# Nanobody mutations at a SiaC family protein interface

The starting design is a nanobody that sits against a largely helical face of its target, a bacterial SiaC family regulatory phosphoprotein domain-containing protein.

Target: MNDFEIPATESTPLIRADRTAGRLEMSGDSYPENSFELFQPVIDWLAGFLDKVLQPLTLELKLLYLNTSSVRAMMDIFDALQDAHERGQAVAVNWRYDSDNERVADLAAEFKEDYTFPFEIIPGP

Starting design: QVQLQESGGGLVQAGGSLRLSCTTSGFVSSILAISWFRQAPGEEREFVGRIQLWYGIIRYADSVKGRFTISRDNAKNTFYLQMNSLKTEDTAVYYCAAWTSLDARDYWGQGTQVTVSS

Predicted starting complex, target first:
């Protein structure tokens, strides 16, 4: 897998994958017309990363709004992290949100309930 | 809105089997996934398994893998949790919950009690 960056648009998040840092970043709104085209590179990068049990991975998220297809993609991504966690790989999610955006905090909390790896929902300024 | 109703709970001996049902109604076309959770008295709610509806992939908690099976009957808007090889530690209130398409709020049933006696 190769590192990559996808710049943000009004309707799609900034996505940055960094293998050496063990870090995947996603920030902004996500309501793509073609969620497969947007998320397939992320899922492919994750699959390549997560086959190495000893290398830690942290997802740094500041996702603000997710349409239906983005919710599906995030569930697939978090399920892959859970599978890796169950194999003993160190994985974590940090989901940052603006403190006046309770709707996204509620969404993150609903995801968190399905998983046992470290999953933090972090209010910001 | 989506409404969920669990049924099929009861008393069963260790090693036995039980099938729970989760019947959905209302805006059922908005459902993305159905999860099963359980909660024993004084314990935190525990994830049991989930079926996502776009690829049909099912995920189970480690504590139930190989013993529990999730399935669905679209004609009846009903999801099932088949529980085999039951243990006393499986004793809990079992809930089904739904993810919906435009609002990440889970909808929850009232729960159904499963009691596994030794």

Numbering is sequential along each chain, with no antibody scheme applied. The binder's CDR3 covers a hydrophobic patch around target Val71, Met75 and Leu107, while CDR2 and the framework meet acidic residues, including target Asp79, Glu113 and Asp114. All structures and effects here are computed predictions, not measurements.

## 1. Trp99Phe

What happens with a smaller aromatic ring at binder position 99, in CDR3?

Result: Trp99Phe is predicted to weaken binding greatly. The tryptophan lies against target Val71, Met75, Leu107, Glu110 and Phe111. The mutant cannot be placed reliably, so its contacts are unknown, but the starting design may depend on that broad coverage.

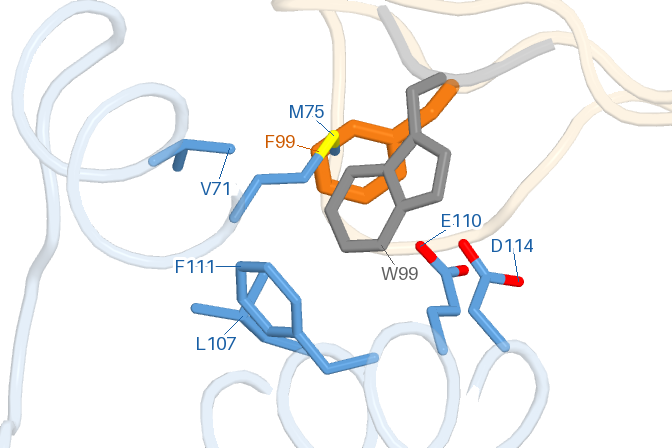
Trp99Phe is overlaid on the earlier pose, with the old side chain gray, the new one orange and target residues, including Val71, Met75 and Leu107, blue. Dashes in these pictures mark polar contacts in a single prediction; some don't hold up in repeat predictions, and the text doesn't count them.

## 2. Asp106Lys

What does reversing the charge at binder position 106, in CDR3, do?

Result: Asp106Lys greatly strengthens predicted binding and is carried forward. The aspartate sits near target Glu110, another negative charge. Lysine forms salt bridges with target Glu110, Glu113 and Asp114, plus backbone hydrogen bonds with Glu110, probably turning repulsion into attraction.

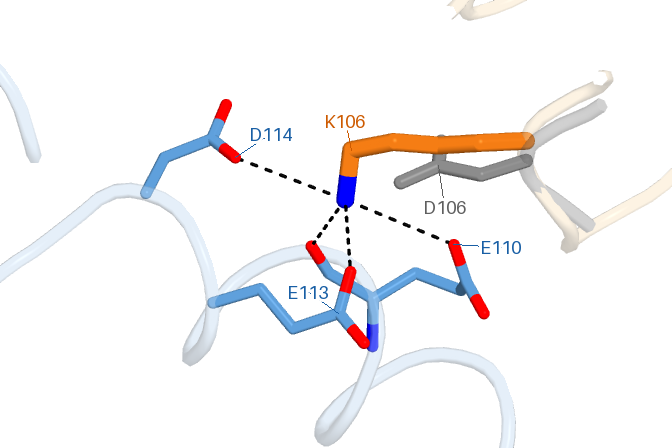
Asp106Lys is shown with target Glu110, Glu113 and Asp114.

## 3. Ala104Phe

How does a bulky ring fare in place of the binder's CDR3 alanine?

Result: Ala104Phe is predicted to strengthen binding and joins Asp106Lys in the best design so far. Alanine touches target Leu107, whereas phenylalanine also reaches Thr68 and Val71. The extra nonpolar burial seems to outweigh losses elsewhere, including hydrogen bonds from binder Arg50 and Trp54.

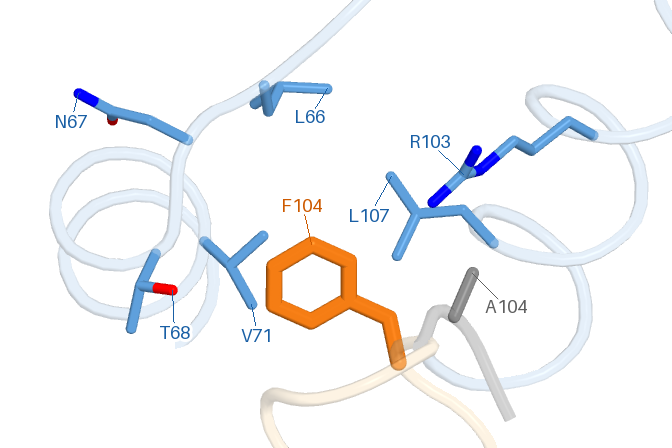
Ala104Phe is shown with target Thr68, Val71 and Leu107.

## 4. Arg59Asn

What if binder Arg59, in CDR2, becomes shorter and neutral?

Result: Arg59Asn weakens predicted binding, so arginine stays. Arginine forms salt bridges with target Asp79 and Glu86 and a hydrogen bond to the Asp114 backbone. Asparagine merely rests against Asp79, suggesting that this acidic stretch rewards reach and positive charge.

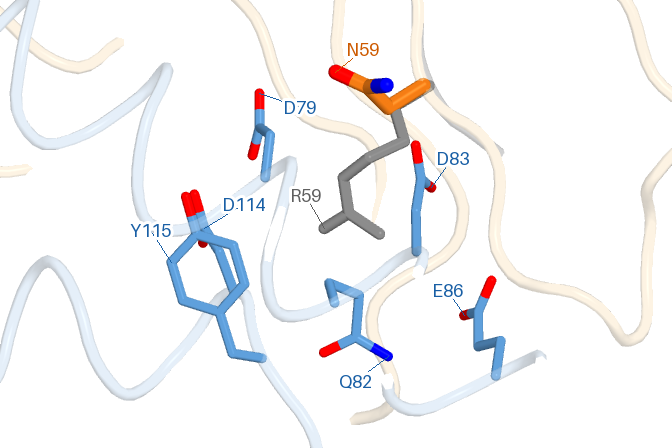
Arg59Asn is shown with target Asp79, Gln82, Glu86 and Asp114.

## 5. Trp99Lys

How does a flexible, positive side chain compare with binder Trp99?

Result: Trp99Lys is predicted to weaken binding sharply and is dropped. Tryptophan now contacts target Met75, Glu110 and Phe111, and lysine retains only Met75. It gains no salt bridge, so its charge probably sits unrewarded beside a hydrophobic surface.

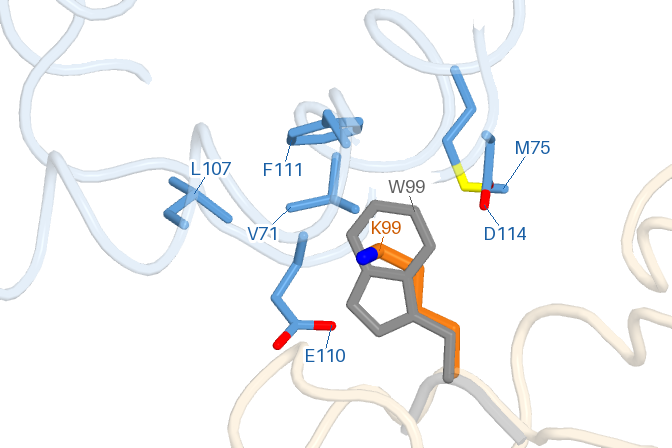
Trp99Lys is shown with target Met75, Glu110 and Phe111.

## 6. Arg105Tyr

What follows when tyrosine replaces binder Arg105 in CDR3?

Result: With Arg105Tyr, predicted binding is far weaker, and arginine is retained. Both side chains lie against the target's Asp106, but arginine's salt bridge becomes a hydrogen bond. Charge pairing here appears important, since a new bridge from binder Arg45 to target Glu113 does not compensate.

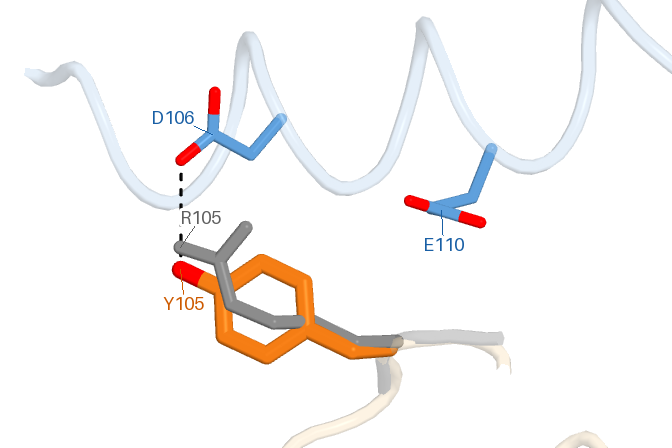
Arg105Tyr is shown with target Asp106 and Glu110.

## 7. Val28Thr

Does a hydroxyl group at binder position 28, in CDR1, matter?

Result: Val28Thr leaves predicted binding about the same and is not kept. Neither residue makes lasting contact with the target, which likely explains the indifference.

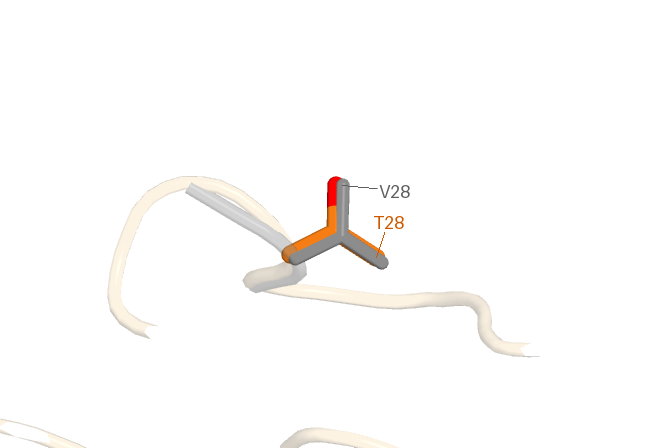
Val28Thr is shown with no target residue close enough to draw.

## 8. Arg50His

What does histidine do in place of binder Arg50 in CDR2?

Result: Arg50His has little effect on predicted binding, and arginine stays. Salt bridges to target Asp79 and Asp114 become hydrogen bonds, while contact with Met75 persists. New hydrogen bonds from binder Ser35 to target Asp114 and binder Trp54 to target Asp76 may offset the lost charge.

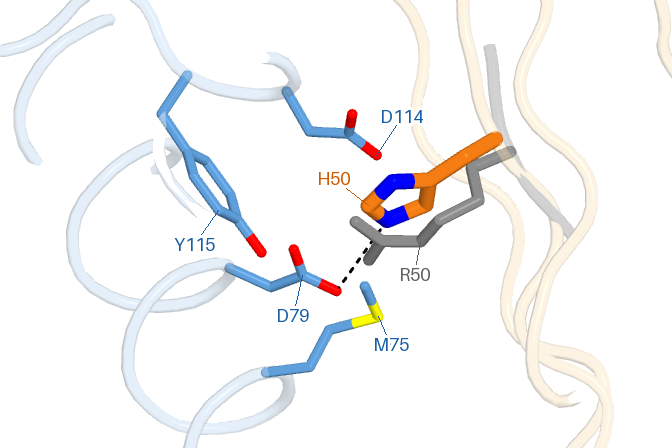
Arg50His is shown with target Met75, Asp79 and Asp114.

## 9. Trp99Gly

What if binder position 99 has no side chain?

Result: Trp99Gly is predicted to weaken binding severely and is set aside. Glycine has nothing to replace the ring's packing against target Met75, Glu110 and Phe111, and it may also loosen the loop. No dependable pose emerges to confirm either explanation.

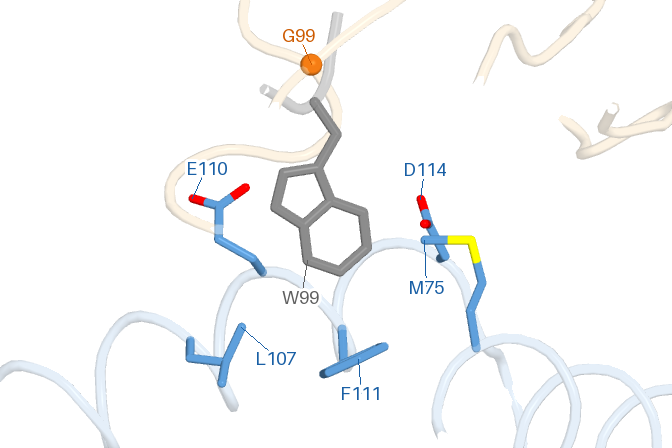
Trp99Gly is shown with target Met75, Glu110 and Phe111.

## 10. Ser101Asp

How does a negative charge fare at binder position 101, in CDR3?

Result: Predicted binding is essentially unchanged by Ser101Asp, so serine remains. Serine grazes target Thr68, and aspartate fits against it more closely. That neighbour is uncharged, which may be why an acid is tolerated here.

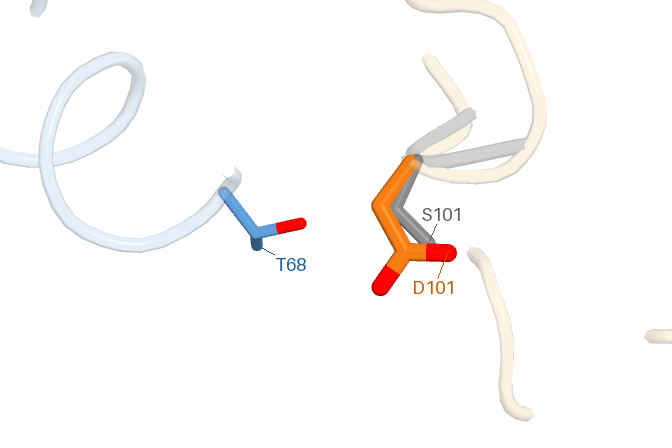
Ser101Asp is shown with target Thr68.

## 11. Ser101Asn

What about a neutral amide at the same position?

Result: Ser101Asn makes no clear difference to predicted binding and is not adopted. Like serine, asparagine only brushes target Thr68, consistent with a position at the rim of the interface.

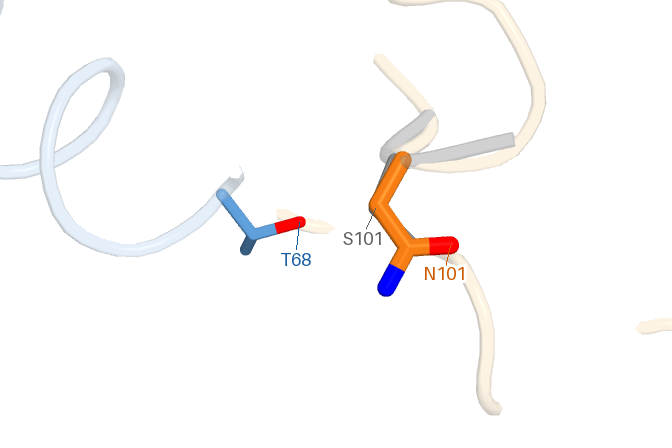
Ser101Asn is shown with target Thr68.

## 12. Lys106Tyr

How does tyrosine compare with binder Lys106?

Result: Lys106Tyr is predicted to weaken binding, so lysine stays. Tyrosine lies against target Glu113 and Asp114, hydrogen bonds to Asp114 and keeps a backbone hydrogen bond to Glu110. Lysine's salt bridges disappear, however, and neutral contacts seem an incomplete substitute in this acidic cluster.

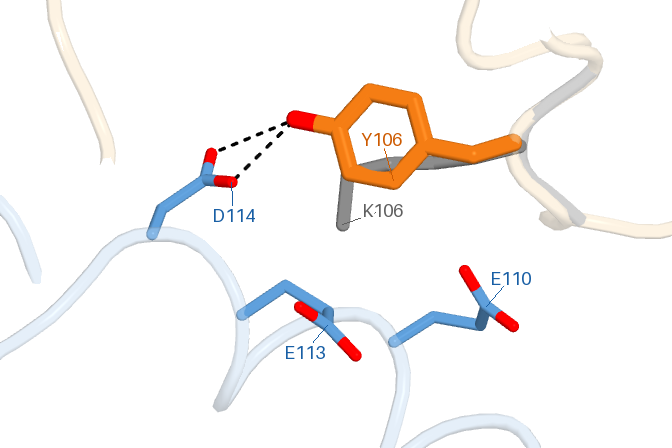
Lys106Tyr is shown with target Glu110, Glu113 and Asp114.

## 13. Trp99Phe

What does phenylalanine at position 99 do in a binder carrying Lys106 and Phe104?

Result: Here Trp99Phe is predicted to strengthen binding, making this mutant the best design so far. Tryptophan contacts target Met75, Glu110 and Phe111, while phenylalanine settles on Val71 and Met75. Binder Leu32 also regains contact with target Thr68.

This reverses the outcome of mutant 1. Lys106 and Phe104 may anchor the loop so that a smaller ring fits well, though no mutant separates their roles in the reversal.

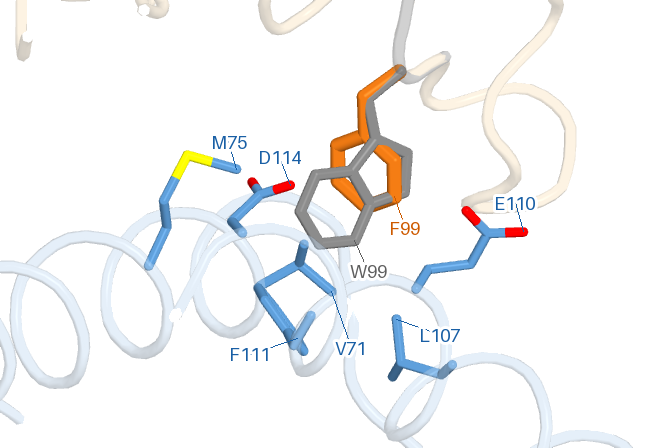
Trp99Phe is shown with target Val71, Met75, Glu110 and Phe111.

## 14. Lys106Arg

Does it matter which positive residue occupies binder position 106?

Result: Lys106Arg weakens predicted binding and is not kept. Arginine preserves the salt bridges to target Glu110 and Asp114 but loses Glu113, which pairs with binder Arg45 instead. Lysine's compact charged tip may fit the cluster better than arginine's broad, flat one.

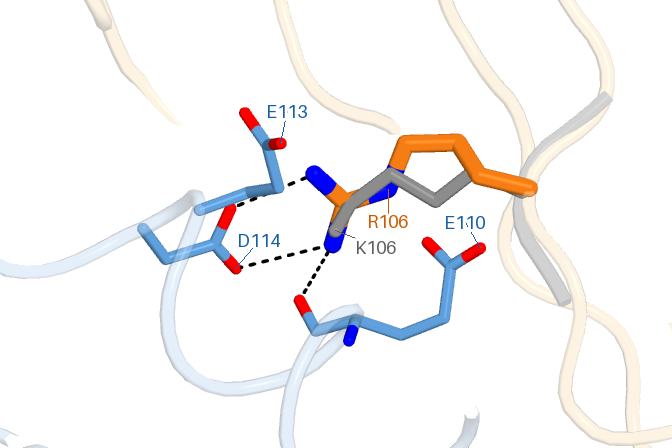
Lys106Arg is shown with target Glu110, Glu113 and Asp114.

## 15. Phe99Val

What happens when a small, branched side chain replaces binder Phe99?

Result: Phe99Val is predicted to weaken binding, so the ring stays. Valine loses target Val71 and scarcely reaches Met75, while binder Phe104 loses contact with target Leu107. Hydrophobicity alone seems insufficient without the size to span the patch.

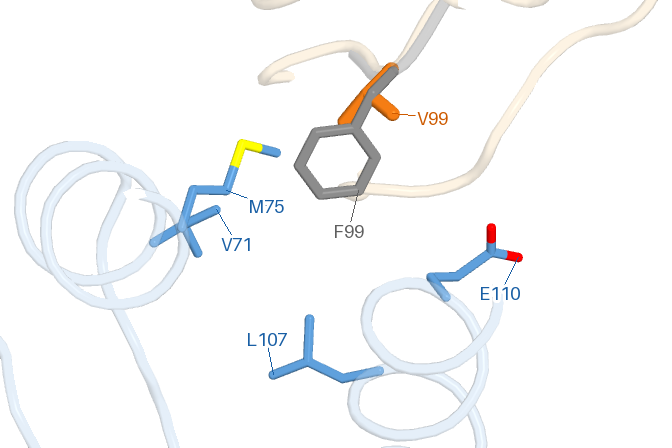
Phe99Val is shown with target Val71, Met75 and Leu107.

## 16. Gln52Tyr

What is the effect of tyrosine at binder position 52, in CDR2?

Result: Predicted binding weakens with Gln52Tyr, and glutamine is retained. Glutamine skims target Met75 and Asp76, whereas tyrosine presses against Met75 and hydrogen bonds to Asp79. Binder Arg50 loses its own Met75 contact, so crowding is possible, but the contacts do not clearly explain the outcome.

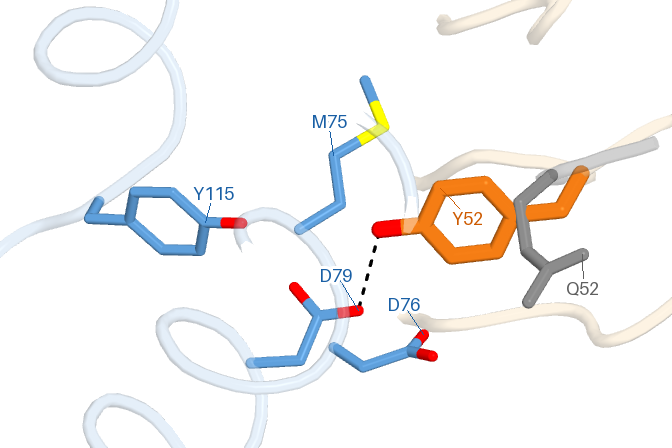
Gln52Tyr is shown with target Met75, Asp76 and Asp79.

## 17. Ser101Gln

How does a longer amide fare in place of binder Ser101?

Result: Ser101Gln leaves predicted binding roughly level and is not carried forward. Glutamine makes fuller contact with target Thr68, and binder Arg50 gains a hydrogen bond to target Tyr115. As with aspartate, these additions bring no evident benefit.

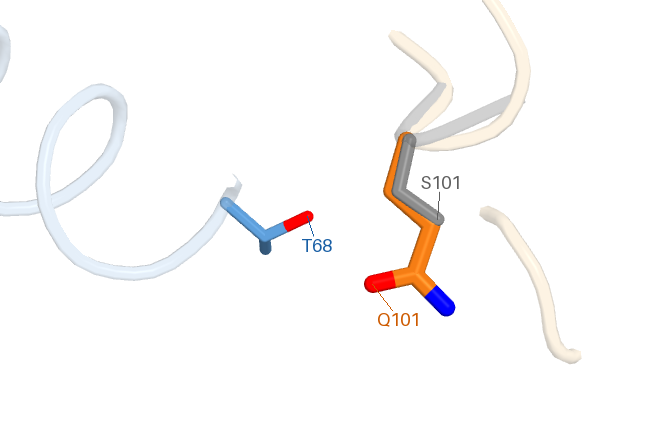
Ser101Gln is shown with target Thr68.

## 18. Ser29Phe

What does an aromatic ring do at binder position 29, in CDR1?

Result: Ser29Phe is predicted to bind about as well as the best design so far, and serine stays. Neither side chain engages the target consistently, so the ring presumably has no target surface to cover.

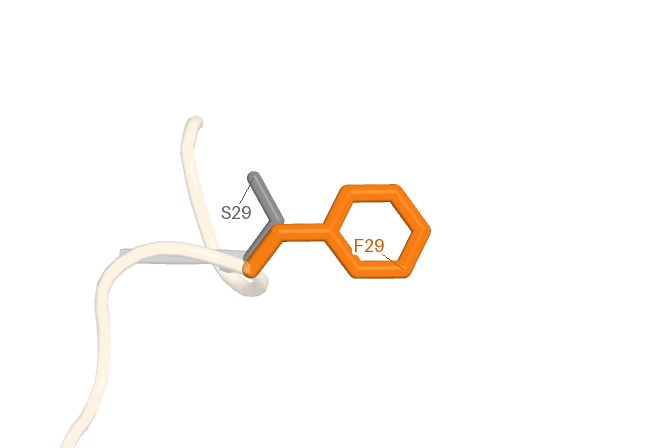
Ser29Phe is shown with no target residue close enough to draw.

## The overall best design

Mutant 13 is the best overall, combining Trp99Phe, Ala104Phe and Asp106Lys. Its interface is modelled with confidence, and it is predicted to bind far more strongly than the starting design.

Final design: QVQLQESGGGLVQAGGSLRLSCTTSGFVSSILAISWFRQAPGEEREFVGRIQLWYGIIRYADSVKGRFTISRDNAKNTFYLQMNSLKTEDTAVYYCAAFTSLDFRKYWGQGTQVTVSS

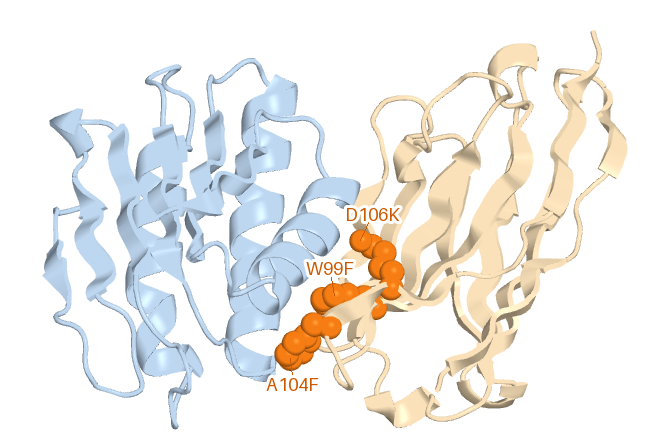
The final complex is shown with the target pale blue, the binder pale orange and the side chains that differ from the start as orange spheres.

## What this target wants from a binder

The predictions favor aromatic packing on the target's hydrophobic patch, flanked by positive charges facing its acids. Binder Phe99 and Phe104 together cover target Thr68, Val71, Met75 and Leu107. The preferred ring at position 99 depends on context: tryptophan in the starting design, phenylalanine once Phe104 and Lys106 are present.

Around that patch, the favored binder residues are Lys106 for target Glu110, Glu113 and Asp114, Arg59 for the area around target Asp79, and Arg105, which can pair with target Asp106, although that bridge is not seen in the final model. Binder position 50 accepts arginine or histidine, while the mutations tried at 28, 29 and 101 matter little.

The predictions argue against glycine, valine or lysine at binder position 99, asparagine at 59, and tyrosine at 52 or 105. At binder position 106, an acid is to be avoided, and both tyrosine and arginine fall short of lysine.